Target, the ribonuclease VapC from Actinomycetes: MIVDTSAVIAILFFEPEADEFFDHLASERAVMSAASYVECSVVTDRATTDRFRRPVNPSDLRAYTRRAVDRIVTDLDILISPVTREQADLARTAHRLYGAGSGSPARLNFGDCFSYALAKDTDQPLLYKGTDFDHTDVRIFRR

Starting binder, a nanobody (VHH): DVQLQASGGGSVQAGGSLRLSCVASQNVFSKSFFGWYRQVPGSQRERVALIFEDLTSLAGSVEGRFTISRDNAKNSIYLQMNNLKPEDSAVYYCRASGSKYYWGQGTQVTVSS

Predicted structure:
Amino acid sequence: MIVDTSAVIAILFFEPEADEFFDHLASERAVMSAASYVECSVVTDRATTDRFRRPVNPSDLRAYTRRAVDRIVTDLDILISPVTREQADLARTAHRLYGAGSGSPARLNFGDCFSYALAKDTDQPLLYKGTDFDHTDVRIFRR
Amino acid sequence: DVQLQASGGGSVQAGGSLRLSCVASQNVFSKSFFGWYRQVPGSQRERVALIFEDLTSLAGSVEGRFTISRDNAKNSIYLQMNNLKPEDSAVYYCRASGSKYYWGQGTQVTVSS
Repeated sequence: MIVDTSAVIAILFFEPEADEFFDHLASERAVMSAASYVECSVVTDRATTDRFRRPVNPSDLRAYTRRAVDRIVTDLDILISPVTREQADLARTAHRLYGAGSGSPARLNFGDCFSYALAKDTDQPLLYKGTDFDHTDVRIFRR
Repeated sequence: DVQLQASGGGSVQAGGSLRLSCVASQNVFSKSFFGWYRQVPGSQRERVALIFEDLTSLAGSVEGRFTISRDNAKNSIYLQMNNLKPEDSAVYYCRASGSKYYWGQGTQVTVSS
């Protein structure tokens, strides 16, 4: 399966979907775009205690955000896939068809386009949080 | 398959303390989300406490009263429950995400006024 940034972030911030997403990633081989891997670090580097719905120890947060992305990638044996020229072309097409300003209800952002591209390039279902990819032609893993 | 056994429940008066234990048949707690959950009959299971890496998270209703911890050498995770209230009465379950084990039977906690 292909895993989007949104699913990993849901795990790292203890969102309601965390247990379900972790179970899926632990039970099957997962691949993440290198672009999505970077996006995970951008999100975690900027995190504050307000990002969590539940109280957390603020002094533990900095230690956590330094290691969290690499720890989950290692623990779940997530393969980080480089962005190929073909994937870049697929991501450009995804933005044209489903991005902001396209008229599509998907409204994919920059990061979403790379998760889409990897899923299409590999013909693999995509694990993600939310509804944006519901309005695309990518196969959906959660189903 | 990994098996989880929750124990340490019982009856206590309000304001009292209990310590729950969850022991695994294998070393699962170093690589998983671990959590304590509770359920009152007729309700959905509620997430009470989580730990991943060194980060812990508690439900707002138990913050400052409950503490989650783990001991990887004993394949065990603990829930220290202090200043217990009648609304804490439930069956308590432990779970490691990504494991192929059942929730098990849990352990009953009953807090009387």

The site on the target combined a hydrophobic patch (Ile11, Phe14, Phe22, Tyr64, Ile72) with acidic residues (Asp19, Asp23, Asp75) and arginines (Arg53, Arg54, Arg71). Nanobody residues were numbered sequentially along the chain. All structures and effects on binding were computational predictions, not measurements. Each mutant was compared with its parent, the best design up to that point.

Arginine in place of Phe33, in CDR1, lowered predicted affinity. The phenylalanine had rested against target Ile11, Phe14 and Phe22, and the mutant could not be placed reliably. A charge was probably ill suited to this nonpolar patch.

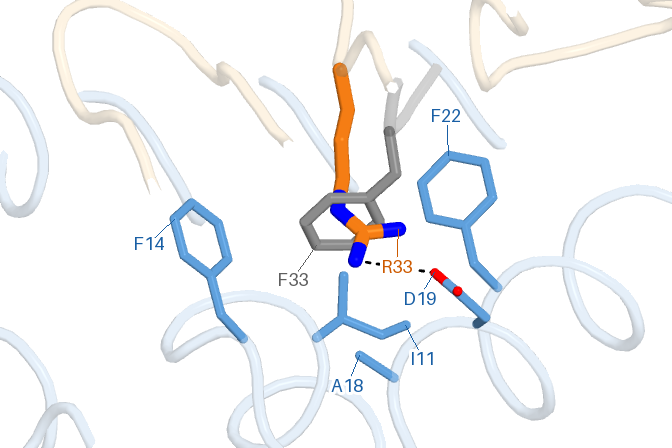
Arginine in place of binder Phe33 near target Ile11, Phe14 and Phe22, with the old side chain gray, the new one orange and target residues blue. Each close-up shows one of several predicted models, with close polar atoms joined by dashes; the discussion ignores those that don't recur across predictions.

With isoleucine in place of Ser97, in CDR3, the modelled interaction got stronger, and this mutant became the parent. Both residues touched target Phe22, but the larger, nonpolar isoleucine presumably covered the ring better. Binder Phe33 also gained contact with target Ile72.

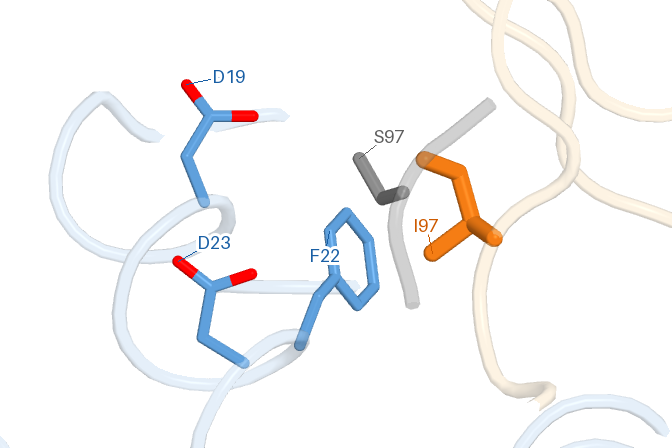
Isoleucine in place of binder Ser97, with target Asp19, Phe22 and Asp23.

Glutamate in place of the binder's Phe52, in CDR2, was predicted to bind far worse. The ring had lain against target Phe14, Ala68 and Arg71, and no dependable pose emerged for the mutant. Burying a carboxylate there was probably costly, despite the nearby arginine.

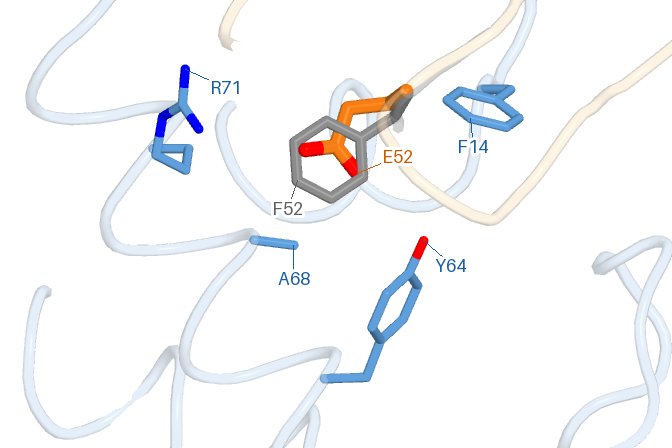
Glutamate in place of binder Phe52, overlaid on the parent's pose, with target Phe14, Tyr64, Ala68 and Arg71.

Isoleucine in place of Thr56, in CDR2, raised predicted affinity and was carried forward. Either residue only grazed target Phe14 and Arg53, so any benefit may have been indirect: binder Arg47 now leaned on Phe14.

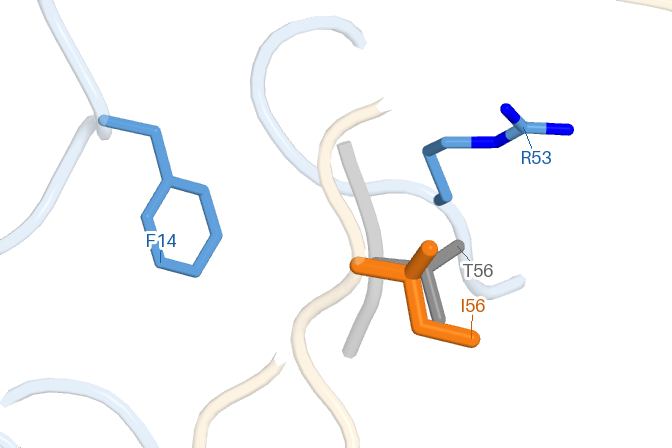
Isoleucine in place of binder Thr56, with target Phe14 and Arg53.

Glutamine in place of Ser32, in CDR1, made the modelled interaction much weaker. The serine had sat at the fringe of target Arg71 and Asp75, and the glutamine merely brushed Asp75. Binder Ser99 lost its backbone hydrogen bond to Asp75, and binder Glu63 its salt bridge to target Arg53, suggesting that the longer side chain shifted the fit.

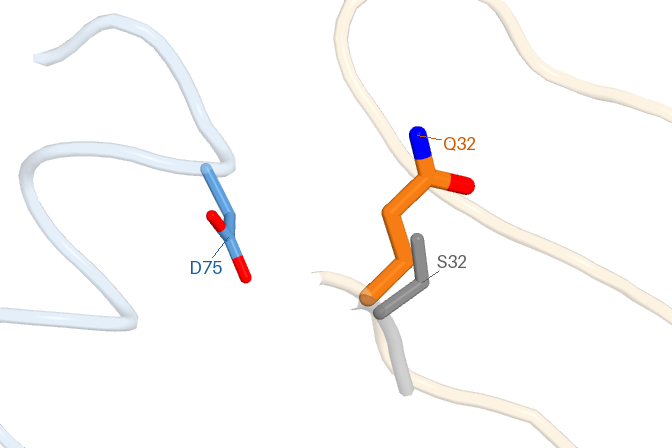
Glutamine in place of binder Ser32, with target Asp75.

Predicted affinity was far lower with lysine in place of Arg95, in CDR3. The salt bridge to target Asp23 survived, but CDR2 lost packing against target Phe14, Tyr64 and Ile72. Charge alone thus seemed insufficient, and arginine's reach and broad guanidinium group may have helped seat the binder.

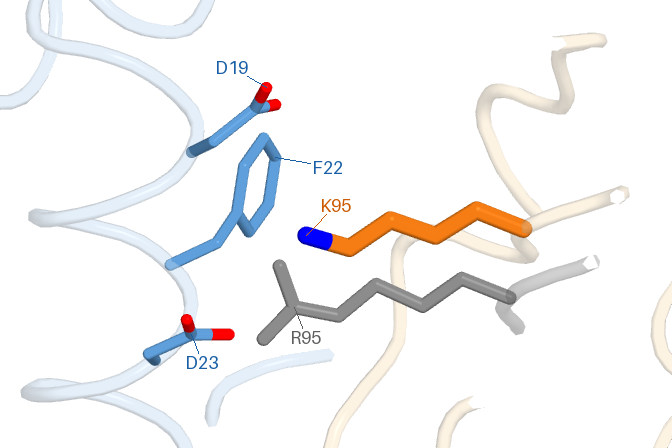
Lysine in place of binder Arg95, with target Asp19, Phe22 and Asp23.

Glycine in place of Arg95 was likewise predicted to bind far worse. It left no side chain to pair with target Asp23, and the pose became uncertain, again pointing to a need for arginine.

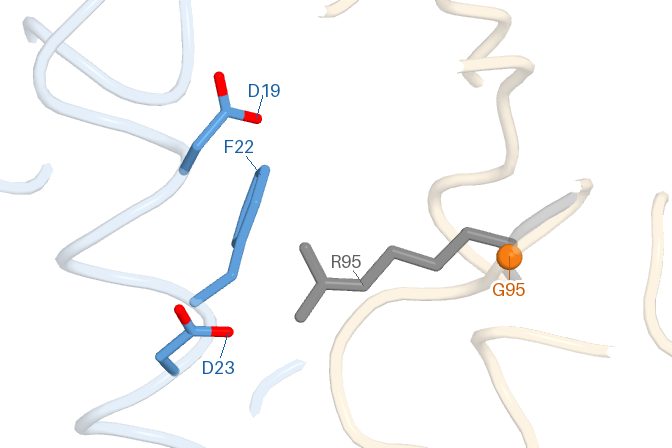
Glycine in place of binder Arg95, overlaid on the parent's pose, with target Asp19, Phe22 and Asp23.

Arginine in place of Leu50 together with phenylalanine in place of Ile56, both in CDR2, greatly weakened the modelled interaction. Arg50 kept leucine's contact with target Phe14 but traded Phe22 for a salt bridge to Asp19, while Phe56 engaged target Arg54. Binder Arg47 lost its hydrogen bonds to the backbone of target Phe14 and Glu15. The new contacts apparently did not compensate, though neither substitution could be blamed individually.

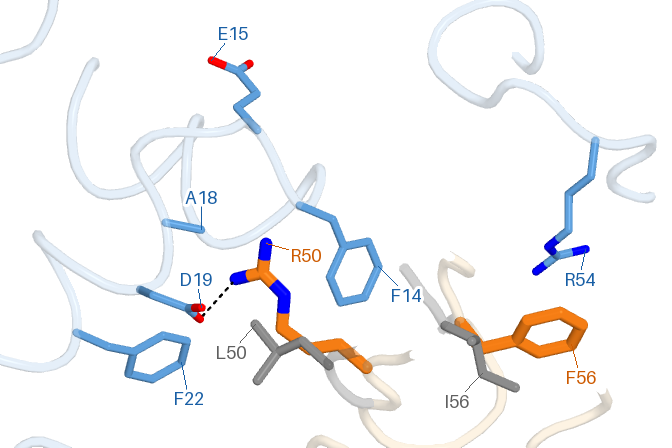
Arginine and phenylalanine in place of binder Leu50 and Ile56, with target Phe14, Glu15, Asp19, Phe22 and Arg54.

Lysine in place of Gly98, in CDR3, sharply reduced predicted affinity. The glycine had lain just beside target Asp75 and Leu76. Lysine pressed against Asp75 without forming a salt bridge, and although binder Ser32 gained a hydrogen bond to that residue, Ser99 lost its backbone bond. The loop probably had little room for a long side chain.

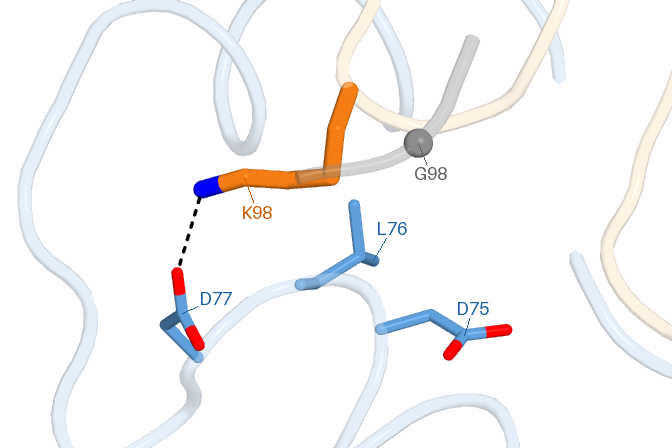
Lysine in place of binder Gly98, with target Asp75, Leu76 and Asp77.

The mutant with phenylalanine in place of Ile97 was predicted to bind worse. The ring reached target Asp19 as well as Phe22, but the backbone bond from binder Ser99 to target Asp75 disappeared. Position 97 seemed to suit a nonpolar side chain of moderate size.

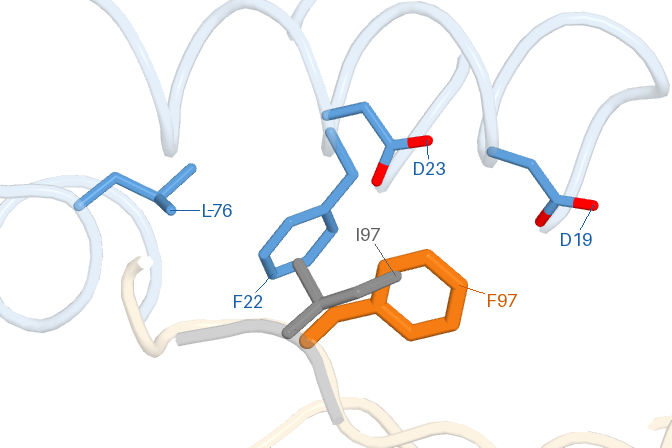
Phenylalanine in place of binder Ile97, with target Asp19, Phe22, Asp23 and Leu76.

Proline in place of Asp54, in CDR2, gave higher predicted affinity and a new parent. The aspartate's salt bridge to target Arg54 was lost, while proline kept the contact with Tyr64 and added Asp60. Binder Glu53 exchanged its salt bridge with target Arg71 for a backbone hydrogen bond. Proline may have stiffened the loop in a favorable shape.

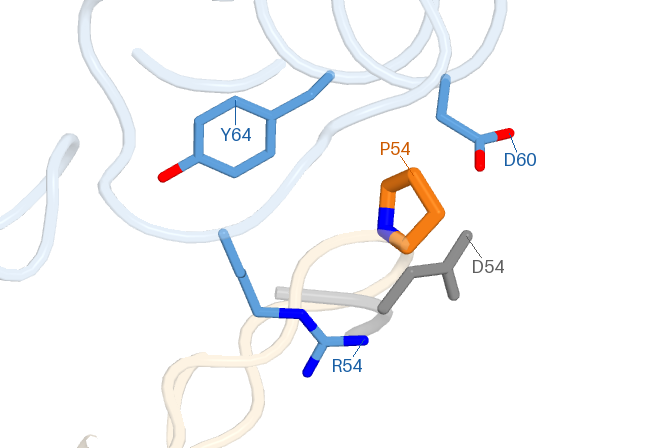
Proline in place of binder Asp54, with target Arg54, Asp60 and Tyr64.

Aspartate in place of Ser57 together with tyrosine in place of Leu58, both in CDR2, strengthened the modelled interaction, and both were retained. Asp57 stayed against target Phe14 and added a salt bridge to Arg53, while Tyr58 lay against target Arg54, as leucine had. An acid plausibly suited this basic loop, but the two effects were not separated.

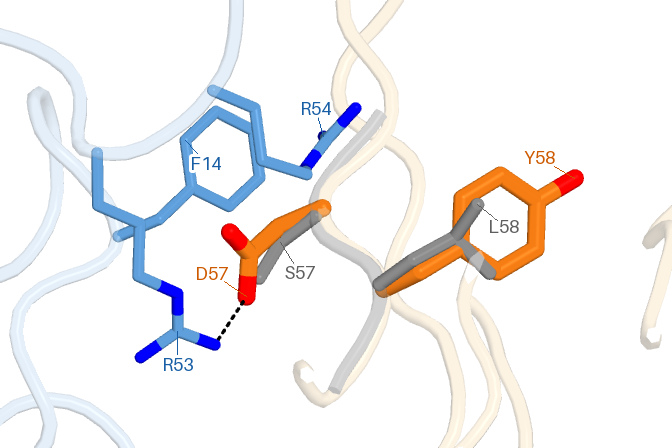
Aspartate and tyrosine in place of binder Ser57 and Leu58, with target Phe14, Arg53 and Arg54.

Serine in place of Tyr101, in CDR3, was predicted to bind better and was adopted. The tyrosine had hydrogen-bonded to target Asp23 and touched Ala26, whereas serine hardly reached either. Binder Arg95 gained a hydrogen bond to the backbone of target Asp19, so removing the ring may have let it settle more closely.

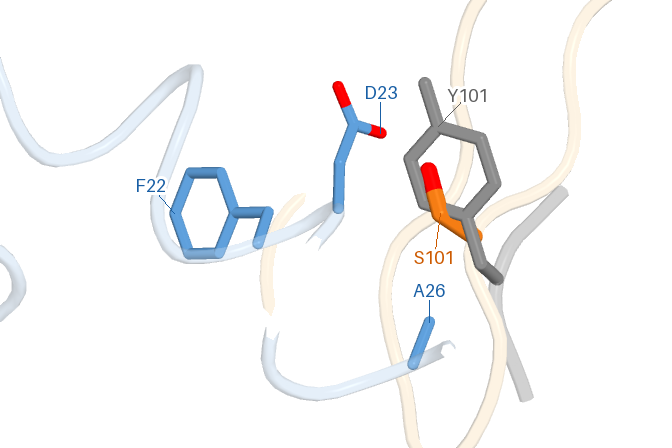
Serine in place of binder Tyr101, with target Phe22, Asp23 and Ala26.

Glutamine in place of the binder's Phe52 left predicted affinity about the same, and the parent was kept. It retained contact with target Tyr64 and Arg71 but gave up Phe14, Ala68 and Ile72, while binder Ser101 gained a hydrogen bond to target Asp23. The earlier penalty for glutamate therefore probably reflected charge more than loss of the ring, although the parents differed.

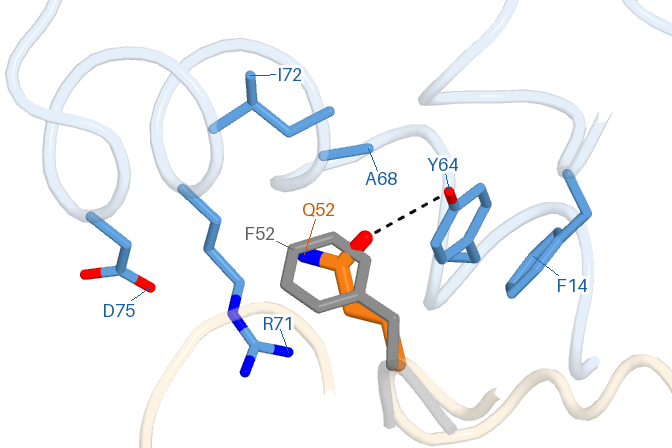
Glutamine in place of binder Phe52, with target Phe14, Tyr64, Ala68, Arg71 and Ile72.

Leucine in place of Lys100, in CDR3, made no appreciable difference to predicted binding and was not kept. Both side chains only skimmed target Ala26, which likely left their chemistry little to act on.

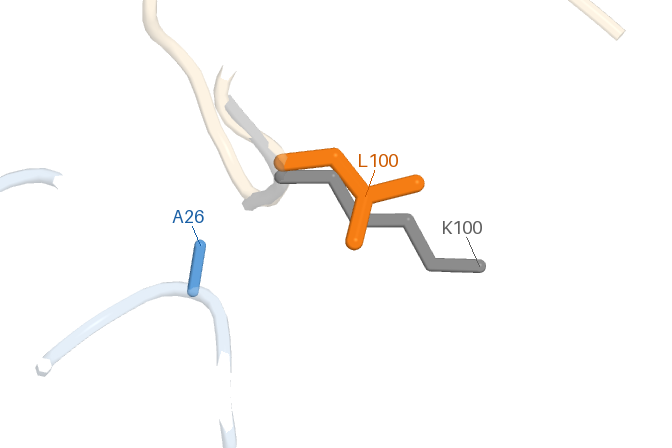
Leucine in place of binder Lys100, with target Ala26.

With isoleucine in place of Glu53, in CDR2, the modelled interaction was essentially unchanged, and the parent stood. The hydrogen bond to target Arg71 persisted, as expected of one made through the binder's backbone.

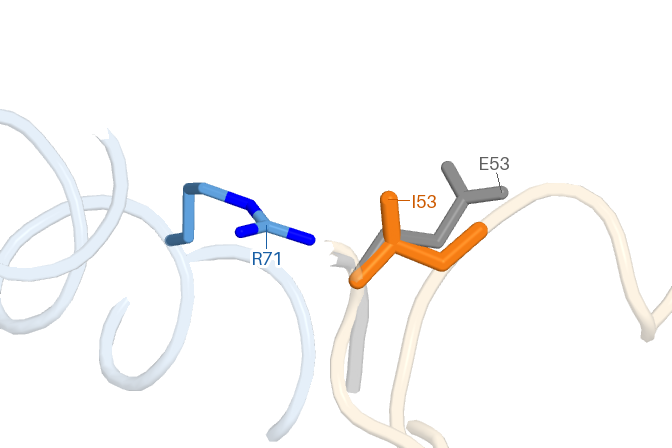
Isoleucine in place of binder Glu53, with target Arg71.

Asparagine in place of Ser99, in CDR3, yielded similar predicted affinity and was not adopted. Both residues bonded to target Asp75 backbone to backbone, so the side chain probably mattered little.

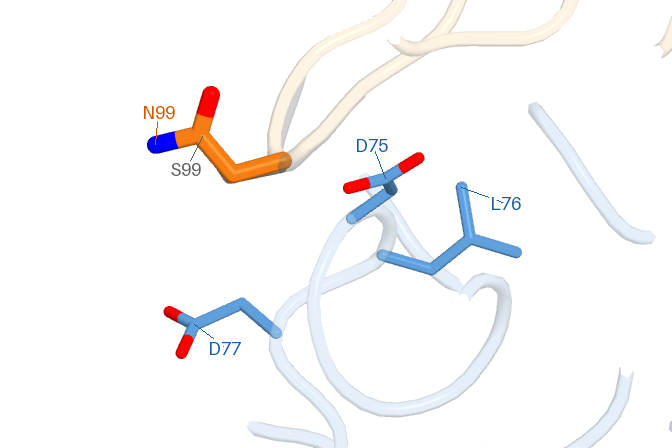
Asparagine in place of binder Ser99, with target Asp75, Leu76 and Asp77.

The best design carried Pro54, Ile56, Asp57, Tyr58, Ile97 and Ser101. It had a confidently modelled interface and was predicted to bind far better than the starting nanobody.

Final binder: DVQLQASGGGSVQAGGSLRLSCVASQNVFSKSFFGWYRQVPGSQRERVALIFEPLIDYAGSVEGRFTISRDNAKNSIYLQMNNLKPEDSAVYYCRAIGSKSYWGQGTQVTVSS

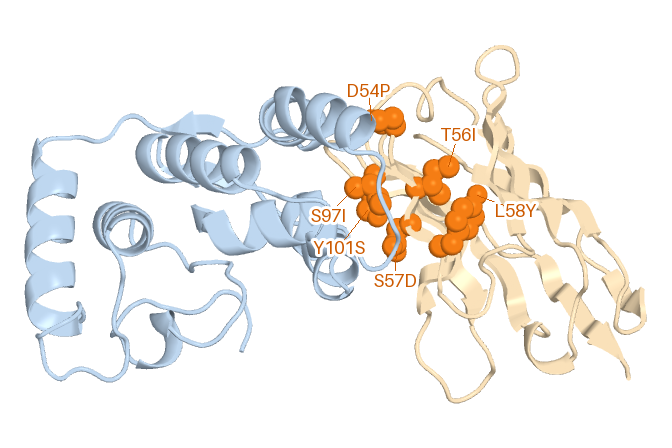
The final complex, with the target pale blue, the binder pale orange and side chains that differ from the start as orange spheres.

Overall, the predictions favored nonpolar cover for the target's Phe14 and Phe22, supplied by binder Phe33, Leu50, Leu55 and a medium-sized Ile97. They favored arginine specifically at binder position 95, opposite target Asp23, while framework Tyr37 and Arg47, never varied themselves, held target Asp19. In CDR2 they preferred Pro54 against target Tyr64, Ile56, and the Asp57–Tyr58 pair beside the target's basic loop. Small residues fared better at binder positions 32, 98 and 101, and the backbone bond from position 99 to target Asp75 was lost in several mutants predicted to be weaker. Positions 53, 99 and 100 tolerated the substitutions tried, and position 52 accepted neutral glutamine. The changes to avoid, by these predictions, were a positive charge at 33, a negative charge at 52, an aromatic ring at 97, the Arg50–Phe56 combination and long side chains crowding target Asp75.